Client: A tryptophan on one of the target's helices stands out at this site. What surrounds it?

Consultant: Strands and loops of a STAS/SEC14 domain-containing protein from Sphingomonadaceae. Every structure and binding outcome here is computed rather than measured.

Client: The target sequence is: MFDAQFDPRRCRLHIRYTGFWSAHDAHAIVDRMRAALAGAAGPAARSFTLLDDLRDWPVQSQEVLEITRGFADLVRRAPVSLNAMIVPSALLRLQVGRTLHDLPNCSIFDTYEEADRWLAKVETVAT

The starting antibody Fv, numbered sequentially along each chain, is: VH: EVQLVESGGGLVQPGGSLRLSCAASGYTDGLYSIHWVRQAPGKGLEWVGYNYPGDGSTNYNEKFKGRFTISSDKSKNTAYLQMNSLRAEDTAVYYCSRRSLKGPRYYWGQGTLVTVSS VL: DIQMTQSPSSLSASVGDRVTITCRASQAIYAMLAWYQQKPGKAPKLLIYSADFLETGVPSRFSGSGSGTDFTLTISSLQPEDFATYYCQETYKYPWTFGQGTKVEIK

Predicted complex (target, then binder):
Amino acid sequence: MFDAQFDPRRCRLHIRYTGFWSAHDAHAIVDRMRAALAGAAGPAARSFTLLDDLRDWPVQSQEVLEITRGFADLVRRAPVSLNAMIVPSALLRLQVGRTLHDLPNCSIFDTYEEADRWLAKVETVAT
Amino acid sequence: EVQLVESGGGLVQPGGSLRLSCAASGYTDGLYSIHWVRQAPGKGLEWVGYNYPGDGSTNYNEKFKGRFTISSDKSKNTAYLQMNSLRAEDTAVYYCSRRSLKGPRYYWGQGTLVTVSS
Amino acid sequence: DIQMTQSPSSLSASVGDRVTITCRASQAIYAMLAWYQQKPGKAPKLLIYSADFLETGVPSRFSGSGSGTDFTLTISSLQPEDFATYYCQETYKYPWTFGQGTKVEIK
């Protein structure tokens, strides 16, 4: 499943990825991802932080991984200041490594607490 | 612990060419871009570019575009820096560097010296 | 491209002193800043990543702070082995850019 929650106080988009996806699910979720990123930015294209929560997302099929490769393009085009990924699974980390070399403002963490601390540093600081 | 070892440095005349190697060893938790960074004697650090071994994609500092090429051989865990049309200002220690998954952390090799004689 | 400006270019301090080095980015880089220590003839060694995360094995006398454009490396009690040049690096965009370095000399 795919669950996107925007916290306007912190200006943070939290996306939870869960369960094993079919190719059909992955295609539908690309559109939902686009909408969630646009909604977080709003009409003024405001900057926001992104938290990708992969704690409950198992290793996916190659077809799903190919479809979700487009997420990096969507994130790159959105006004995302920092992107934290919670990926405790070593196997899944191998699969998402391409996203990291394309998105220098993206980092991987083992725990929610580490990711939250990292994002919080930019969410509360006046520019 | 990931270890990076550069080699292939030496003395070369202006206009010459040289290929540097960066061999990676040790445990890693994924496949990552290999960066080249240089440091001229008594100067600061300057990014050259990267190669991603997964698909061969590259990104270069515009300053070096056309003269320097970064490639990799995934089967040998090795990246290469091909330097052409060398100039005196290319004299530097050349480091390779590699990202860790956990945060944007980068580990560096010991460097290899390239001297372009005047 | 992002310009990184370090201050000071050099300093002299005594063992036990608190040392502060600053780094300013020409545009917002959020927390995407690393600090390195380089000793003569050696490669840069990572001290701090993401502005204030201490790398494993780095002594707790080193700390980082800042976000956005203004960043600080602090050595709370300078030790003889801390003689080195220190660099900041933004890790936010390509091309990577580095501060010009701060040479710390121990009296």

Does heavy D55E/G103S bind more strongly?

Consultant: No, predicted binding weakens, so the start remains the working design. Heavy D55 in CDR-H2 lies against target R98, and heavy G103 in CDR-H3 forms a backbone hydrogen bond with target I108. Both replacements add bulk, but the candidate has no reliable pose to show whether that matters.

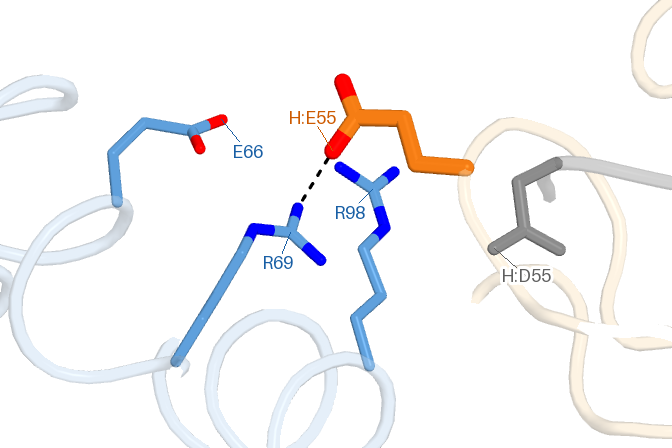
Heavy D55E near target E66, R69 and R98, with the old side chain gray, the new orange and target residues blue. In every panel, a dashed line is a polar contact in that particular model; the text counts only contacts that most of the models share.

Client: Would heavy R99E/K102M with light A31Y/K93G be preferred?

Consultant: No, the working design is predicted to bind better. Heavy R99 hydrogen-bonds to target C106's backbone, and heavy K102 pairs with target D110, while the light positions only graze the target. The candidate's placement is uncertain, but losing positive charge near an aspartate plausibly hurts.

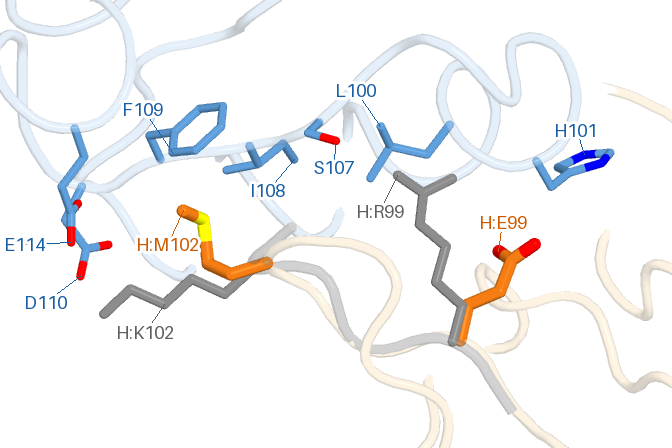
Heavy R99E/K102M, laid onto the earlier pose, near target L100, I108, D110 and E114.

Client: Would heavy Y52T/G103L with light T91I/K93F improve the binder?

Consultant: Probably not; it looks worse in the prediction and finds no convincing pose. Heavy Y52 rests on target R98 and H101, which a short threonine may struggle to cover. The other replacements prevent blaming it alone.

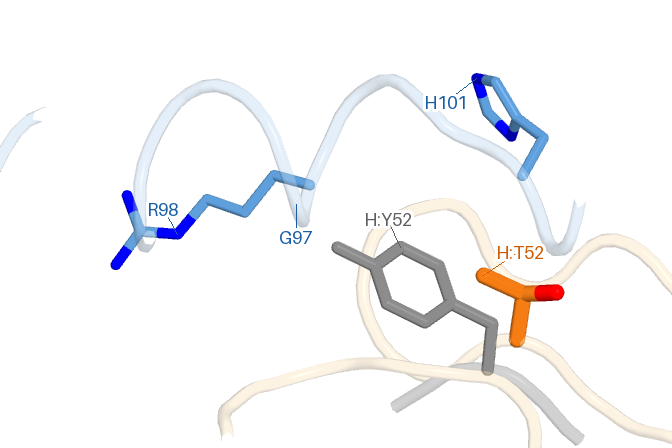
Heavy Y52T beside target G97, R98 and H101.

Client: Does heavy L31I/Y50H/S57R/R99N strengthen binding?

Consultant: No, modelled binding weakens, and the new contacts are unclear. The first three positions only brush target L94 or H101. Asparagine may be too short to keep heavy R99's bond to the target backbone.

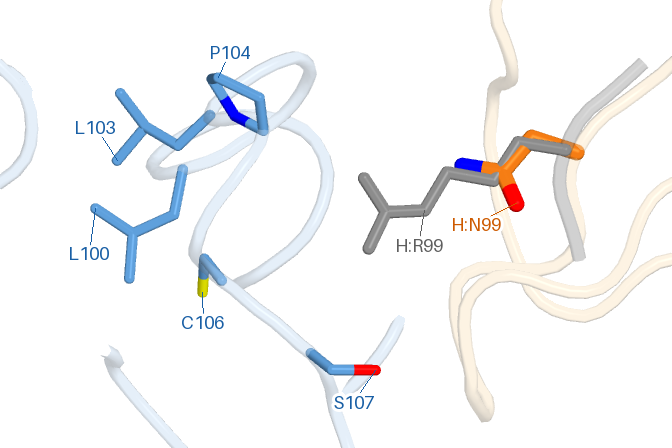
Heavy R99N near target L100, L103, P104 and C106.

Client: Would heavy S33A/G103F engage the target better?

Consultant: Yes, it is predicted to bind better and becomes the working design. Heavy F103 trades glycine's backbone bond for packing against target F109 and W118, the helix tryptophan. Heavy K102 also settles against target D110, while heavy A33, like the serine, skims target H101. Aromatic packing may help, though neither replacement is isolated.

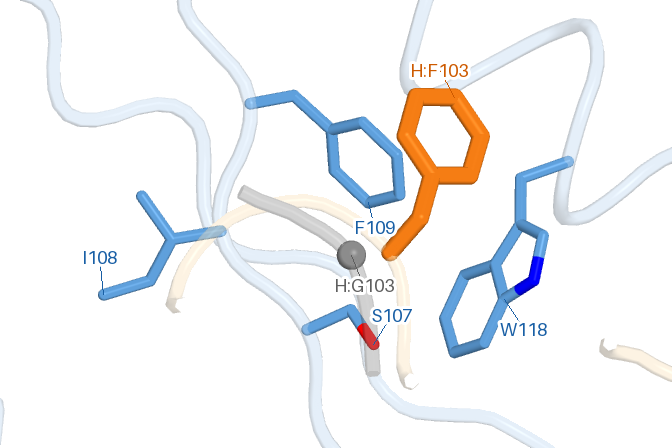
Heavy G103F among target S107, I108, F109 and W118.

Client: Would heavy F103G with light A31Y/M32G/T91S make it better?

Consultant: Probably not; the prediction is far worse, with no dependable pose. Glycines replace both heavy F103's aromatic ring and light M32, which in CDR-L1 lies on target L82 and N105. Stripping both patches together may be costly.

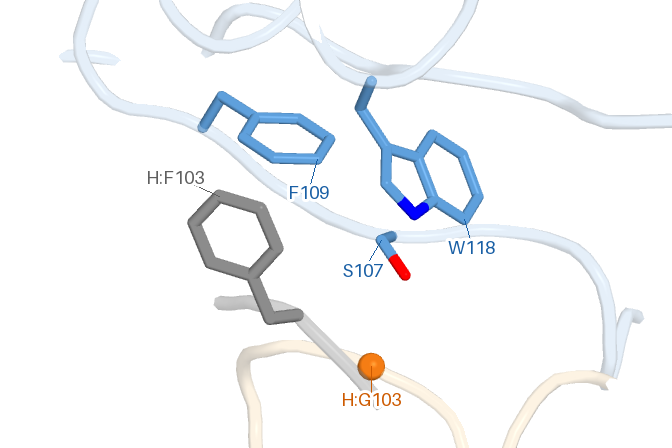
Heavy F103G near target S107, F109 and W118.

Client: Does heavy G30S/L101V/F103V with light Y30N give stronger binding?

Consultant: No, predicted binding drops sharply. Heavy L101 packs against target R93 and L100 and bonds to target I108's backbone, while light Y30 covers target S81. Shrinking these alongside heavy F103 may sacrifice too much surface, although the pose is too uncertain to tell.

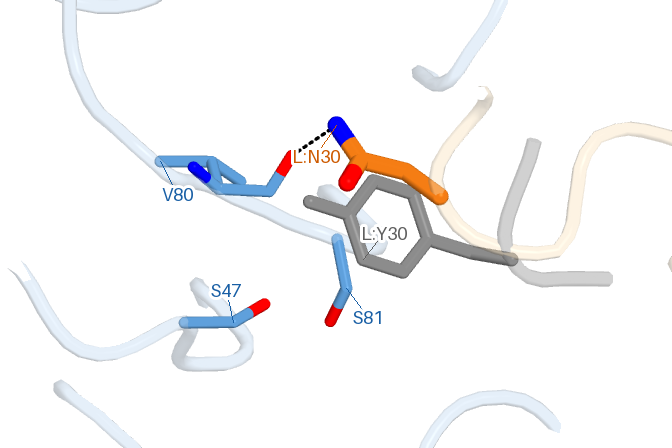
Light Y30N beside target S47, V80 and S81.

Client: Would heavy Y52F/S100G/F103G with light T91S be preferred?

Consultant: No, the prediction favors the working design. Heavy F52 still packs against target R98 and H101 but, lacking a hydroxyl, loses the bond to that arginine's backbone. Heavy G103 gives up the aromatic packing and only grazes target S107 and I108. Either loss could contribute.

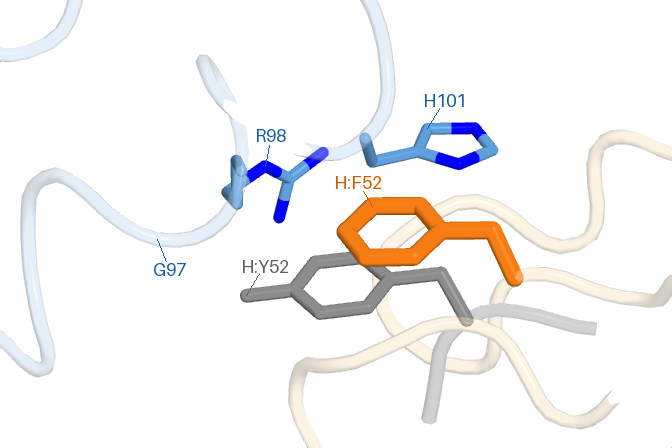
Heavy Y52F against target G97, R98 and H101.

Client: Would heavy K102T with light Y92K be an improvement?

Consultant: Probably not; it models worse. Heavy T102 makes a backbone bond with target I108 but cannot keep the salt bridge to target D110. In CDR-L3, light K92 loses tyrosine's packing on target N105, and heavy F103 also leaves target W118. The new bond apparently fails to compensate.

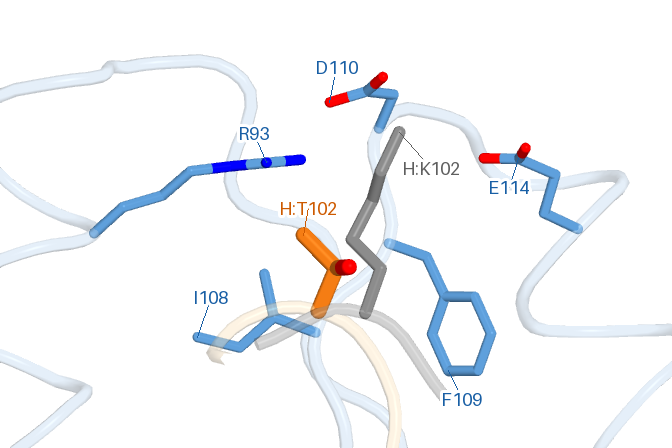
Heavy K102T near target R93, I108, D110 and E114.

Client: Does heavy F103H with light Y30S/Y92V/Y94T tighten binding?

Consultant: No, predicted binding weakens and the pose shifts. Heavy H103 keeps target F109 and bonds through its backbone to target S107 and I108, but loses target W118. The smaller light residues surrender the tyrosines' hold on target S81, N105, H101 and P104, suggesting that those rings help seat the antibody.

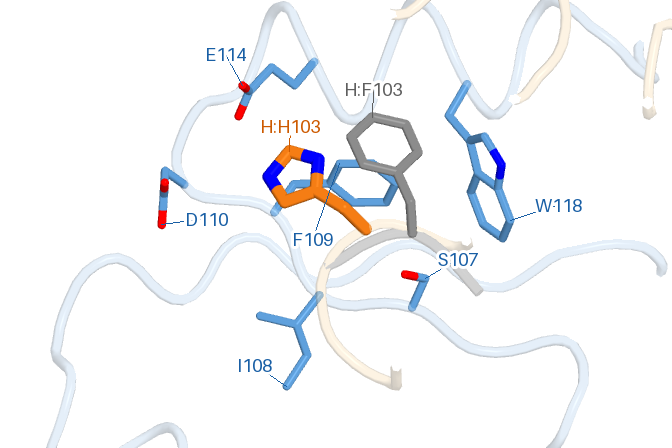
Heavy F103H near target S107, I108, F109 and W118.

Client: Would heavy F103G/P104Q with light Y30G/M32N be preferred?

Consultant: No; neither is predicted to bind better, so the working design stays. Packing on target W118, L82 and S81 gives way to hydrogen bonds. Heavy G103 bonds to target S107 and I108, heavy Q104 to target P104's backbone, and light N32 to target S81's backbone. Polar contacts seem to offset the lost bulk.

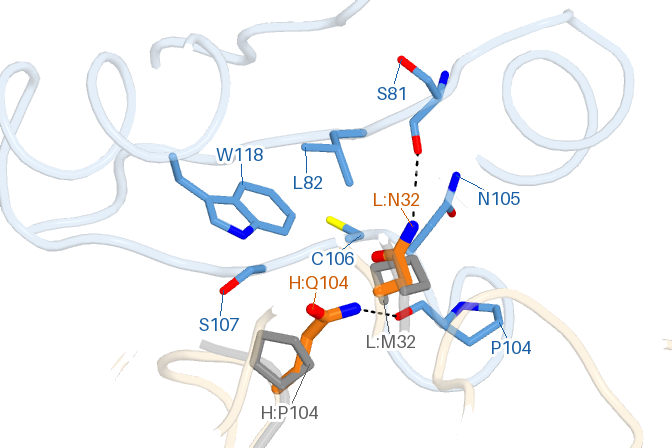
Heavy P104Q and light M32N near target S81, L82, P104 and W118.

Client: Would heavy G54Y/F103G with light M32I/W96L make the binder better?

Consultant: Probably, yes; the predicted gain is large, and this becomes the working design. Heavy Y54 packs on target L94, where glycine made no lasting contact. Heavy G103 swaps aromatic packing for a backbone bond to target S107, light I32 keeps target L82, and light L96 just reaches target P104. Heavy L31 and Y50 also gain bonds to target H101 and D102, respectively. A closer fit along that helix may explain the gain, though no single replacement can claim it.

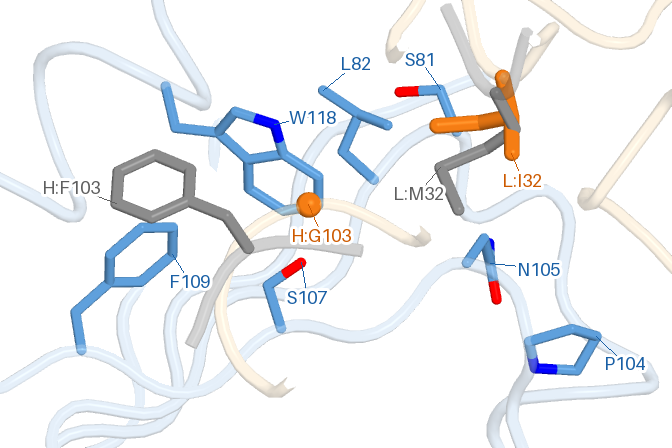
Heavy F103G and light M32I near target L82, S107, F109 and W118.

Client: Does heavy G30N/Y106F with light A31F/I32G bring stronger binding?

Consultant: No; predicted binding about matches the working design, which stays. Light F31 gains nonpolar packing on target V122 and V125, while light G32 abandons target L82, perhaps an even trade. The heavy positions make little contact before or after.

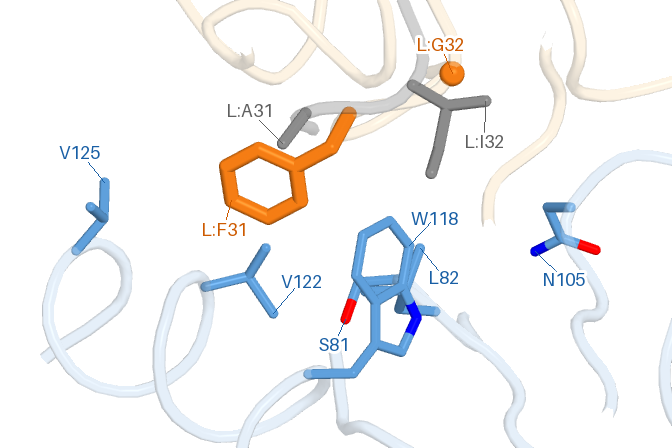
Light A31F/I32G near target L82, W118, V122 and V125.

Client: Would heavy L31Y/A33K/D55G/L101V be preferred?

Consultant: No, the working design is predicted to bind far better. Heavy K33 gains a salt bridge to target D102, but heavy positions 31, 33, 50 and 52 all lose contacts with target H101, perhaps through crowding. Heavy G55 forfeits salt bridges to target R69 and R98. Heavy V101 keeps its backbone bond to target I108, yet heavy K102 now sits near the like-charged target R93.

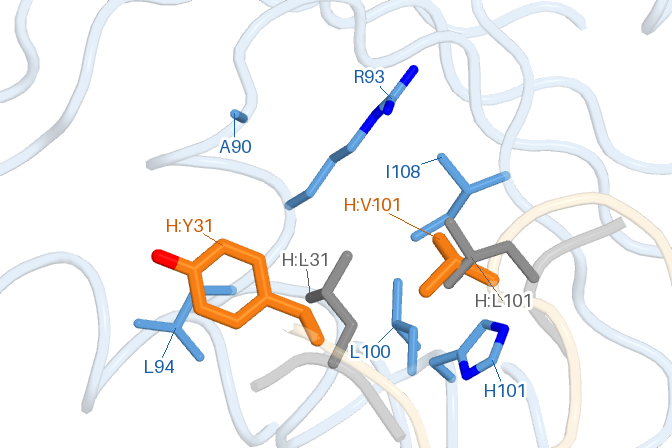
Heavy L31Y/L101V near target R93, L94, H101 and I108.

Client: Which design comes out best?

Consultant: The one carrying heavy S33A/G54Y and light M32I/W96L, with heavy 103 back to glycine. It is predicted to bind far better than the start, with a confidently modelled interface.

Its sequence is: VH: EVQLVESGGGLVQPGGSLRLSCAASGYTDGLYAIHWVRQAPGKGLEWVGYNYPYDGSTNYNEKFKGRFTISSDKSKNTAYLQMNSLRAEDTAVYYCSRRSLKGPRYYWGQGTLVTVSS VL: DIQMTQSPSSLSASVGDRVTITCRASQAIYAILAWYQQKPGKAPKLLIYSADFLETGVPSRFSGSGSGTDFTLTISSLQPEDFATYYCQETYKYPLTFGQGTKVEIK

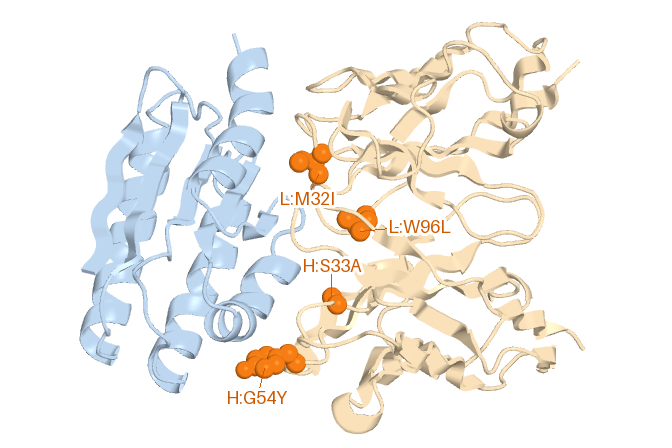
The whole final complex, target pale blue and binder pale orange, with side chains that differ from the start as orange spheres.

Client: What does this target want from a binder?

Consultant: The predictions favor enclosing target H101 with a small heavy A33 and tyrosines at heavy 50, heavy 52 and light 94, while heavy L31 and Y54 cover target L94. Charges should be complementary, with heavy D55 facing target R69 and R98, heavy K102 facing target D110 and E114, and light D52 facing target K121.

They also favor a long hydrogen-bond donor, heavy R99, for the target backbone around L100 to C106, and backbone pairing between heavy L101 and target I108. Light Y30, I32 and Y92 cover target S81, L82 and N105. Heavy 103 can be glycine or phenylalanine, depending on its companions.

Avoid crowding target H101, removing the paired charges or shrinking several contact tyrosines together. Since replacements come in groups, these preferences remain inferences.